A nanobody against a phage XkdN-like protein

The nanobody covers a largely helical surface of a phage XkdN-like protein from Eubacteriales, where hydrophobic side chains lie among acidic ones beside a short loop. All structures and effects described here are computed from models of the interface, not measured.

Target sequence: MKKATFKDLIAKKKQKEESLHKFKEIEVKSIGKSLIFKKPSDEVMLSVMDDIGTTADTRTITTAYKKLIYRTCETLQDGELQKELEIKDPYDTVDAIFDLSEILTIGEELFEFSGIANVGEEIKNS

Starting nanobody: QVQLQESGGGLVQAGGSLRLSCKASGIISDVRLMTWYRQAPGKERELVALIFRSGTSYTVDSVKGRFTISRDNVQNTVYLEMNNLKPEDTAVYYCNAFDYADVEFYWGQGTQVTVSS

Predicted complex (target, then binder):
Amino acid sequence: MKKATFKDLIAKKKQKEESLHKFKEIEVKSIGKSLIFKKPSDEVMLSVMDDIGTTADTRTITTAYKKLIYRTCETLQDGELQKELEIKDPYDTVDAIFDLSEILTIGEELFEFSGIANVGEEIKNS
Amino acid sequence: QVQLQESGGGLVQAGGSLRLSCKASGIISDVRLMTWYRQAPGKERELVALIFRSGTSYTVDSVKGRFTISRDNVQNTVYLEMNNLKPEDTAVYYCNAFDYADVEFYWGQGTQVTVSS
Repeated sequence: MKKATFKDLIAKKKQKEESLHKFKEIEVKSIGKSLIFKKPSDEVMLSVMDDIGTTADTRTITTAYKKLIYRTCETLQDGELQKELEIKDPYDTVDAIFDLSEILTIGEELFEFSGIANVGEEIKNS
Repeated sequence: QVQLQESGGGLVQAGGSLRLSCKASGIISDVRLMTWYRQAPGKERELVALIFRSGTSYTVDSVKGRFTISRDNVQNTVYLEMNNLKPEDTAVYYCNAFDYADVEFYWGQGTQVTVSS
């Protein structure tokens, strides 16, 4: 059994940090399991912000959050899952699995995970 | 059930500053998201900035570096610090709150901001 070098430990720390930056595990209490979410892409966030920016009502926010949840979780995008749940509109997969309170709280958490808010704060220092 | 009152608007010369406040009162259960919108004469209402209870915030590109949103969760008040104001910032500014407990949006009546050249 080889002893770890300082390079091995540094590489492991960098790999762990990169994984945490790209993915987030979130417990979904309504199903008693956790799901893995990718960091939202710029394209996903622009689409979400367009939805939020048009009107501020309950339907608009929940639609934006369902899009955010769906687009970041590959497990929900599985075609066999959607076939078994008889899903017609892909975003309805989120409604079939998540309670409304989970959509709101997980959507907010993914919004914060995206880092879009930090871009605004970096600019204000210029 | 949630009532929003904006204040701090007024007339200011270009390059000046204003601080808008929006206090939420009434029956407040779980107001997590507070937002500033504005509407200029003859234009559609547009997003300016939003802030979550955590303090995480976003400002739109047109006001980045000039406007800062913040909130006081104890007093249920959101602020918009507006610096280096321009004539195109002239609008009625509306506060909005989203209460997660009743899943309802609440609007203030708006406060006028007028920036003279």

Numbering runs sequentially along each chain, without an antibody scheme. Mutations are always in the binder, and each variant is compared with the working design, the best one so far.

1. What does F52→I + Y58→R do? It is predicted to weaken binding greatly. In the starting CDR2, F52 rests against target E108 and F111, and Y58 against target M49 and I116. The variant has no reliable placement, so neither mutation can be singled out, and the start remains the working design.

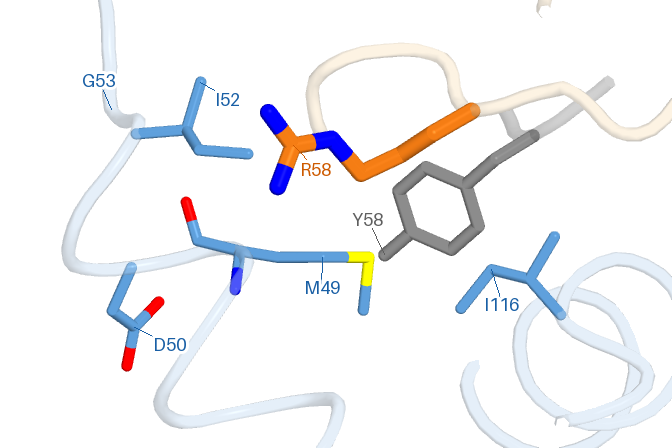
Y58→R near target M49, I52 and I116, with the old side chain gray, the new one orange and target residues blue, as in every close-up. In every panel, a dashed line is a polar contact in that particular model; some don't hold up in repeat predictions, and the text doesn't count them.

2. How does L33→D + F105→L fare? Predicted binding is much weaker, and the pair is dropped. Binder L33 in CDR1 grazes target I61, while F105 in CDR3 lies along target A56, D57, T58 and I61. The new arrangement is uncertain, but a charge beside the nonpolar I61 could be costly.

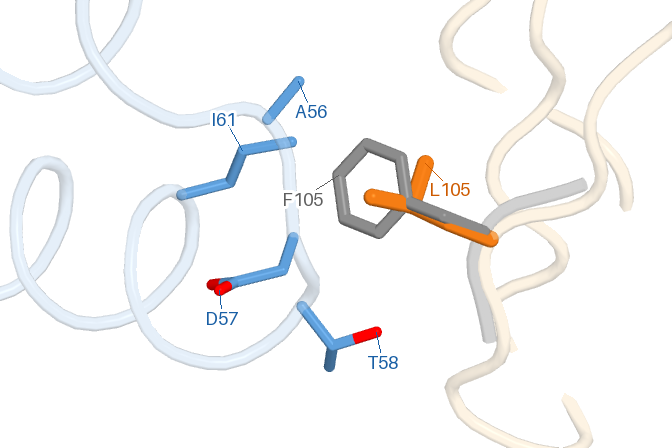
F105→L with target A56, D57, T58 and I61.

3. What comes of F52→K + F98→W? The pair is predicted to diminish binding sharply and is discarded. Lysine replaces the ring beside target E108 and F111, and tryptophan enlarges the CDR3 ring touching target I61 and L104. Lost hydrophobic contact or crowding might be responsible, though no dependable pose shows either.

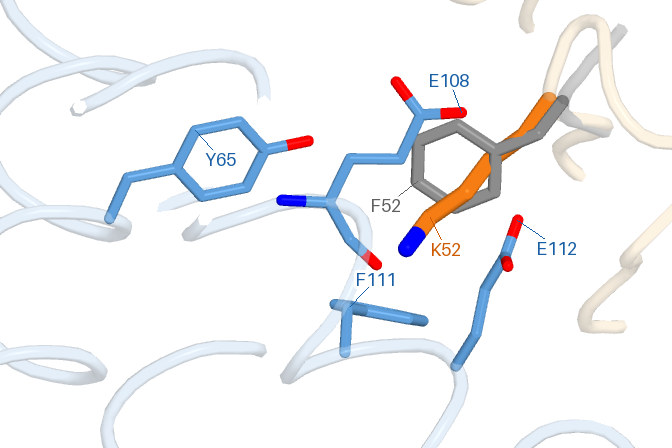
F52→K, laid onto the earlier design's pose, near target Y65, E108, F111 and E112.

4. And T56→I + N96→Y? Predicted binding falls steeply, so neither stays. Binder T56 leans on target E112, and N96 only brushes target A56. Both replacements are bulkier and less polar, but the model cannot place the variant well enough to show the cause.

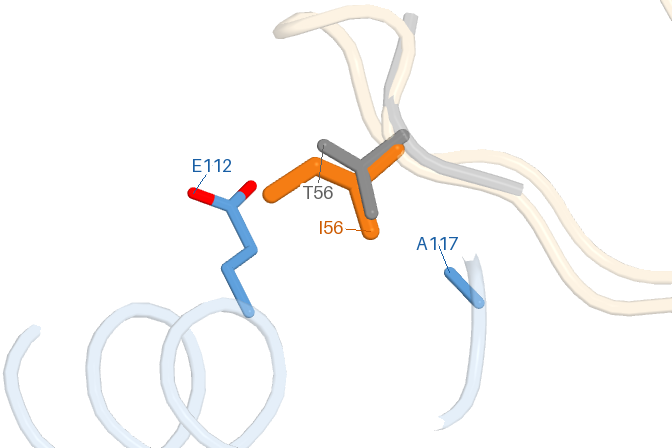
T56→I, laid onto the earlier design's pose, near target E112 and A117.

5. What follows from S57→N + Y58→R? This variant is predicted to strengthen binding and becomes the working design. The binder shifts, and R58 trades tyrosine's contacts with target M49 and I116 for packing on M45, M49 and F111, plus a hydrogen bond to S114. Binder L50 also reaches target M49, while position 57 loses its faint touch on target A117. Arginine's long stem and polar tip appear to suit this site, although it arrives with N57 here and fared poorly in variant 1.

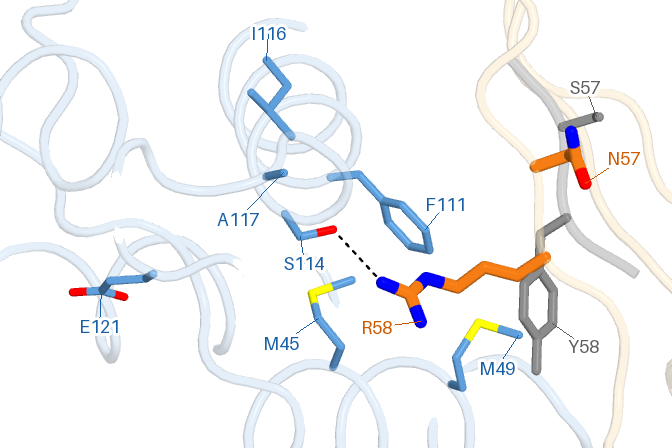
Y58→R + S57→N near target M45, M49, F111, S114 and A117.

6. What happens with R58→E + Y100→Q? Binding is predicted to be far weaker, and the working design stands. Glutamate shortens position 58 and reverses its charge, while glutamine removes a CDR3 ring that hydrogen-bonds to target Y65 and rests on L104 and E108. With the pose unresolved, either loss could matter.

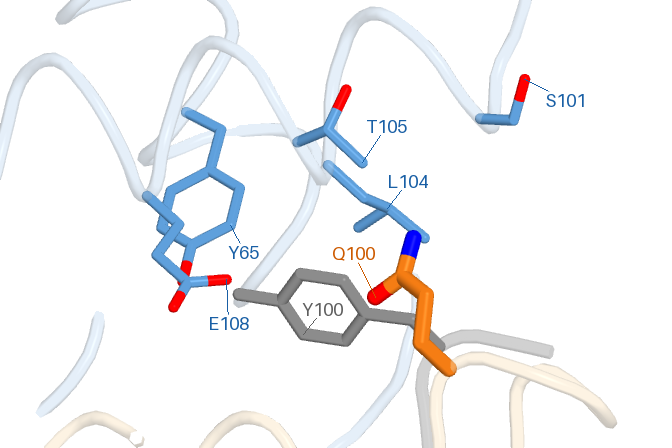
Y100→Q, laid onto the earlier design's pose, near target Y65, L104 and E108.

7. Where does R58→Y + D99→N lead? It is predicted to weaken binding and is not kept. The restored tyrosine contacts target M49, I116 and A117 but gives up M45, F111 and the bond to S114, and binder L50 leaves target M49. Position 99 makes no lasting contact in either form, which suggests that losing the arginine is the main cost.

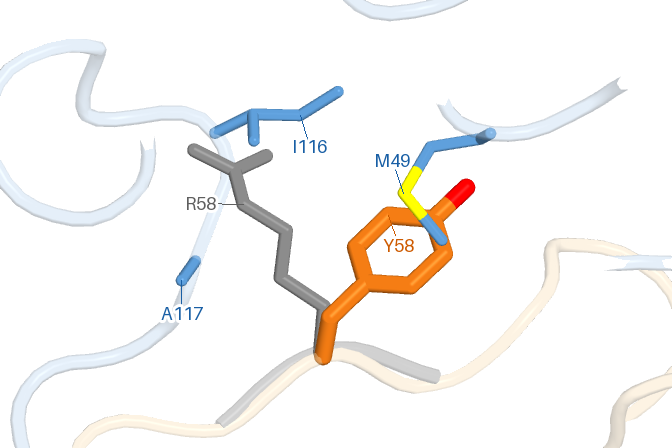
R58→Y, with the old binder laid onto the new pose, near target M49, I116 and A117.

8. What is the effect of R32→F + T56→S? The pair is predicted to diminish binding severely and is set aside. Phenylalanine cannot make the salt bridge from binder R32 to target E108, and serine trims a methyl group beside target E112. The missing charge is a plausible cause, but no trustworthy pose confirms it.

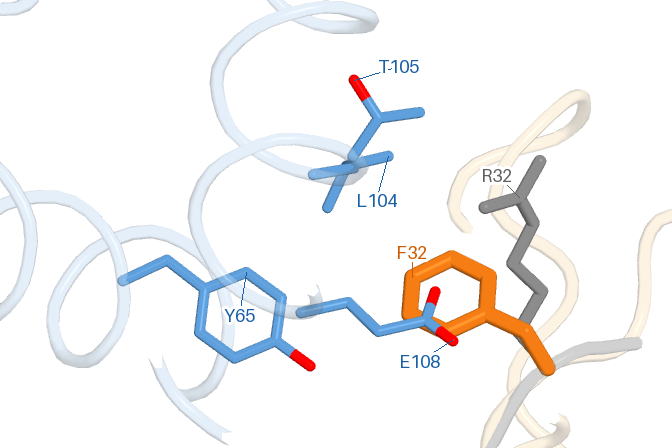
R32→F, laid onto the earlier design's pose, near target Y65, L104, T105 and E108.

9. How about F52→I + F105→L? Together they are predicted to boost binding greatly, and both enter the working design. Binder I52 keeps target E108 and F111, exchanging Y65 for E112, while L105 keeps target D57, T58 and I61 but releases A56. Binder R58 gains a salt bridge to target D42 and a hydrogen bond to the S114 backbone, and T56 reaches target F111, though S54 loses its hydrogen bond to target E112. The smaller side chains may let the binder settle more snugly. Both appeared in much poorer variants, 1 and 2, so their value seems to depend on the surrounding sequence.

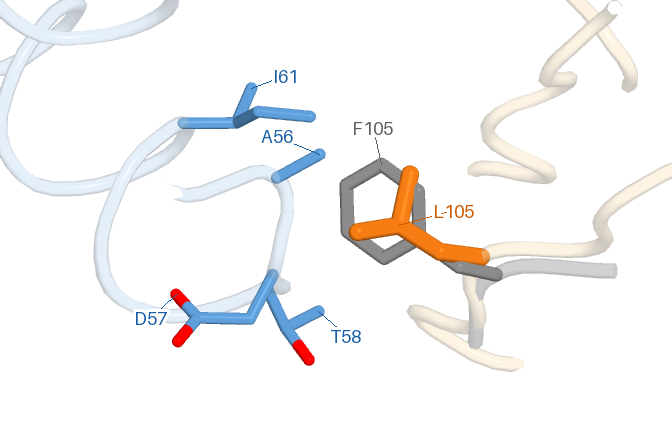
F105→L with target A56, D57, T58 and I61.

10. What does F98→K + L105→A bring? Predicted binding is far weaker, and both are rejected. Binder F98 covers target T58, I61 and L104, with L105 sharing T58 and I61. Charging one and truncating the other probably strips this patch of its hydrophobic cover, though the variant's position is unclear.

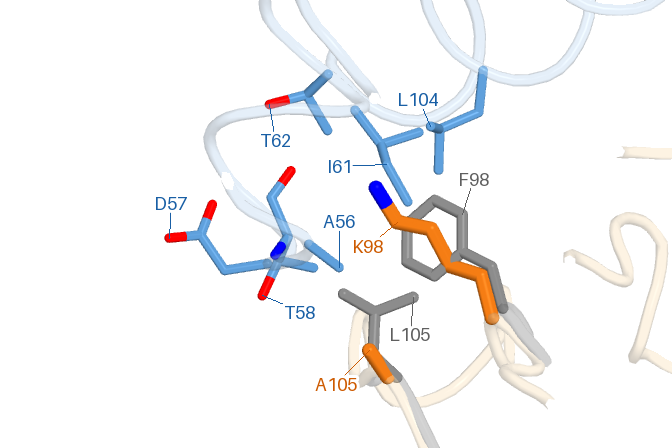
F98→K + L105→A, laid onto the earlier design's pose, near target T58, I61 and L104.

11. What about L50→I + R53→K? These are predicted to weaken binding substantially and are not carried forward. Binder position 50 retains target I52 but swaps F111 for M49, and position 53 still just skims target E108. Binder R58 loses its salt bridge to target D42, hinting that even conservative changes in CDR2 can disturb a nearby contact.

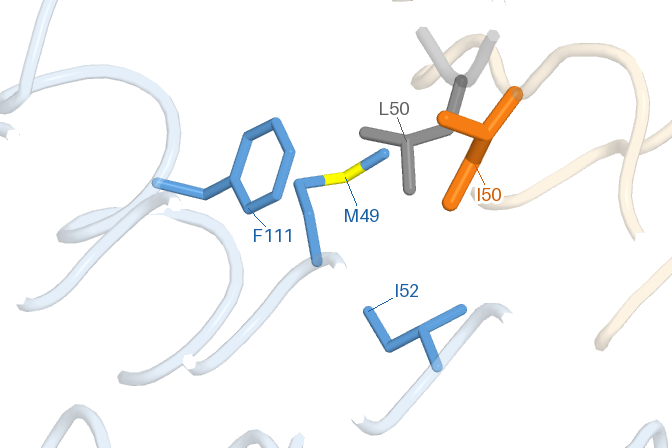
L50→I with target M49, I52 and F111.

12. How does I28→V + V103→I turn out? Predicted binding is stronger, making this the working design. Binder position 28 stays out of steady contact, while I103 keeps target L100 and L104 and leaves T58. Binder Y37 gains target T54, and Y100 gives up target Y65 and E108 for a hydrogen bond to the L104 backbone. Isoleucine may fit the two leucines better, but its contribution is not isolated.

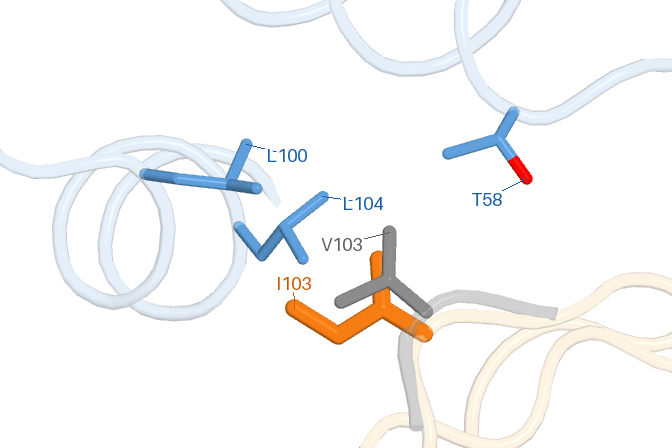
V103→I with target T58, L100 and L104.

13. What results from I52→L + G55→L? The pair is predicted to diminish binding markedly and is dropped. Binder L52 holds target E108 and F111 but loses E112, and L55 finds no stable partner. Binder Y37, L47 and L50 pick up target I52, G53 and M49, respectively, yet Y37 leaves target T54, T56 leaves F111, and R58 loses its bridge to D42. Altered branching or the loss of a flexible glycine may reseat CDR2.

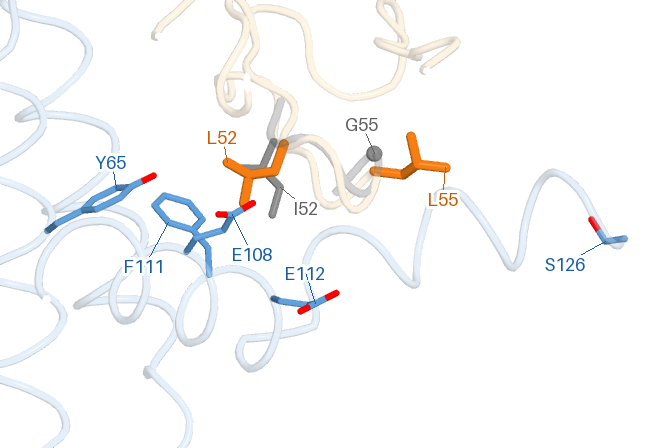
I52→L + G55→L near target E108, F111 and E112.

14. What happens with R32→Y + E104→L? Predicted binding drops heavily, leaving the working design unchanged. Binder E104 has only a glancing contact with target T58, whereas R32 pairs with target E108. No convincing pose emerges, but as in variant 8, an aromatic ring cannot replace that charge.

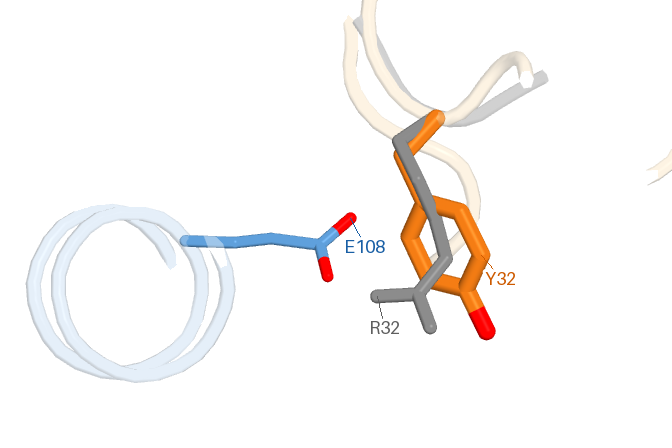
R32→Y, laid onto the earlier design's pose, near target E108.

15. And S54→L + I103→S? They are predicted to weaken binding greatly, and neither is retained. Leucine puts nonpolar bulk beside target E112, while serine removes the hydrophobic side chain facing target L100 and L104. Either could be a mismatch, and the uncertain pose cannot separate them.

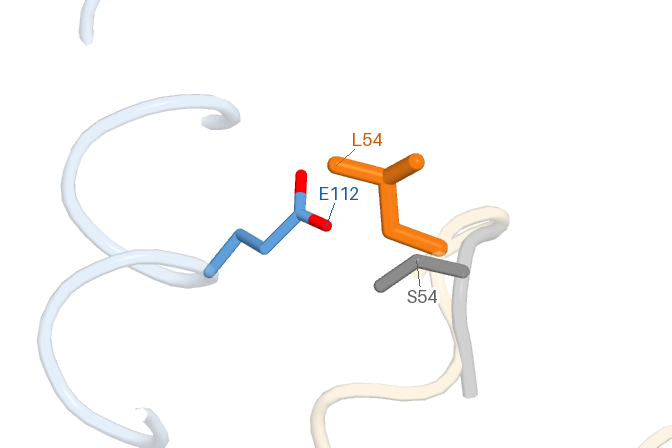
S54→L, laid onto the earlier design's pose, near target E112.

16. What comes of N57→T + L105→F? Binding is predicted to be much weaker, so the pair is discarded. Binder N57 scarcely meets target F111, and L105 sits against target D57, T58 and I61. The variant cannot be placed reliably. Phenylalanine served at 105 in earlier designs, so any poor fit would be specific to this setting.

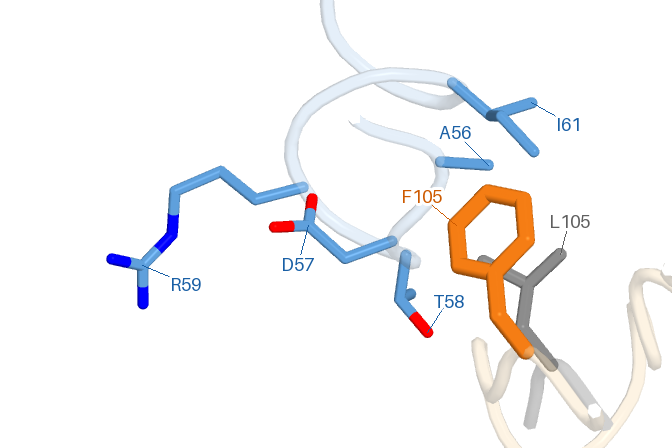
L105→F, laid onto the earlier design's pose, near target D57, T58 and I61.

17. How does R32→Q + G55→F fare? It is predicted to diminish binding sharply and is not adopted. Glutamine is polar but cannot form a salt bridge with target E108, and phenylalanine replaces a binder glycine that has no steady contact. Lost charge or a strained CDR2 could explain it, though the pose is too doubtful to tell.

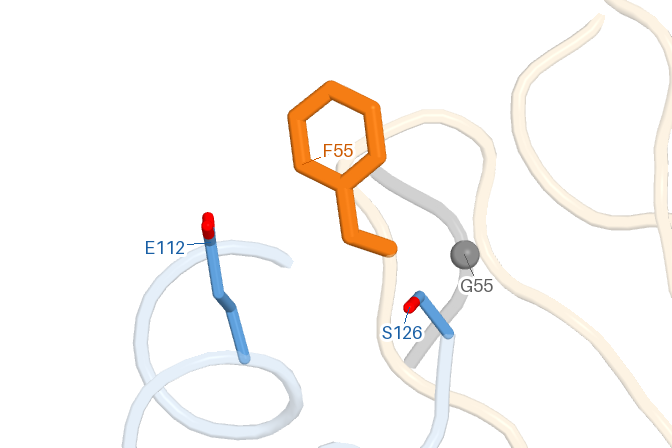
G55→F, laid onto the earlier design's pose, near target E112 and S126.

The best design overall is variant 12, carrying I28→V + F52→I + S57→N + Y58→R + V103→I + F105→L. Its interface is modelled with confidence, and its predicted binding is far stronger than the start's.

Final nanobody: QVQLQESGGGLVQAGGSLRLSCKASGIVSDVRLMTWYRQAPGKERELVALIIRSGTNRTVDSVKGRFTISRDNVQNTVYLEMNNLKPEDTAVYYCNAFDYADIELYWGQGTQVTVSS

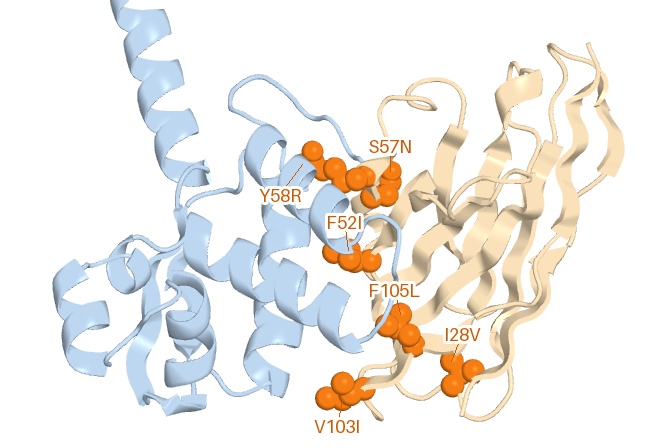
The final complex, with the target pale blue, the binder pale orange and side chains that differ from the start as orange spheres.

What does this target want from a binder? The predictions favor positive charge at two sites: R32 against target E108, and R58 lying across target M45, M49 and F111 to reach D42 and S114. Around target F111 and E112, they favor aliphatic L50 and I52, with small polar S54 and T56. Over target T58, I61, L100 and L104, they favor a hydrophobic cover of F98, Y100, I103 and L105, with framework Y37 and W107 against the target's loop at A56.

The predictions disfavor removing either arginine, putting charged or very small residues in that hydrophobic cover, and replacing binder G55 with a bulky residue. Even swaps between leucine and isoleucine in CDR2 call for caution. Because every variant changes two positions, these preferences are inferences and may shift with the surrounding sequence.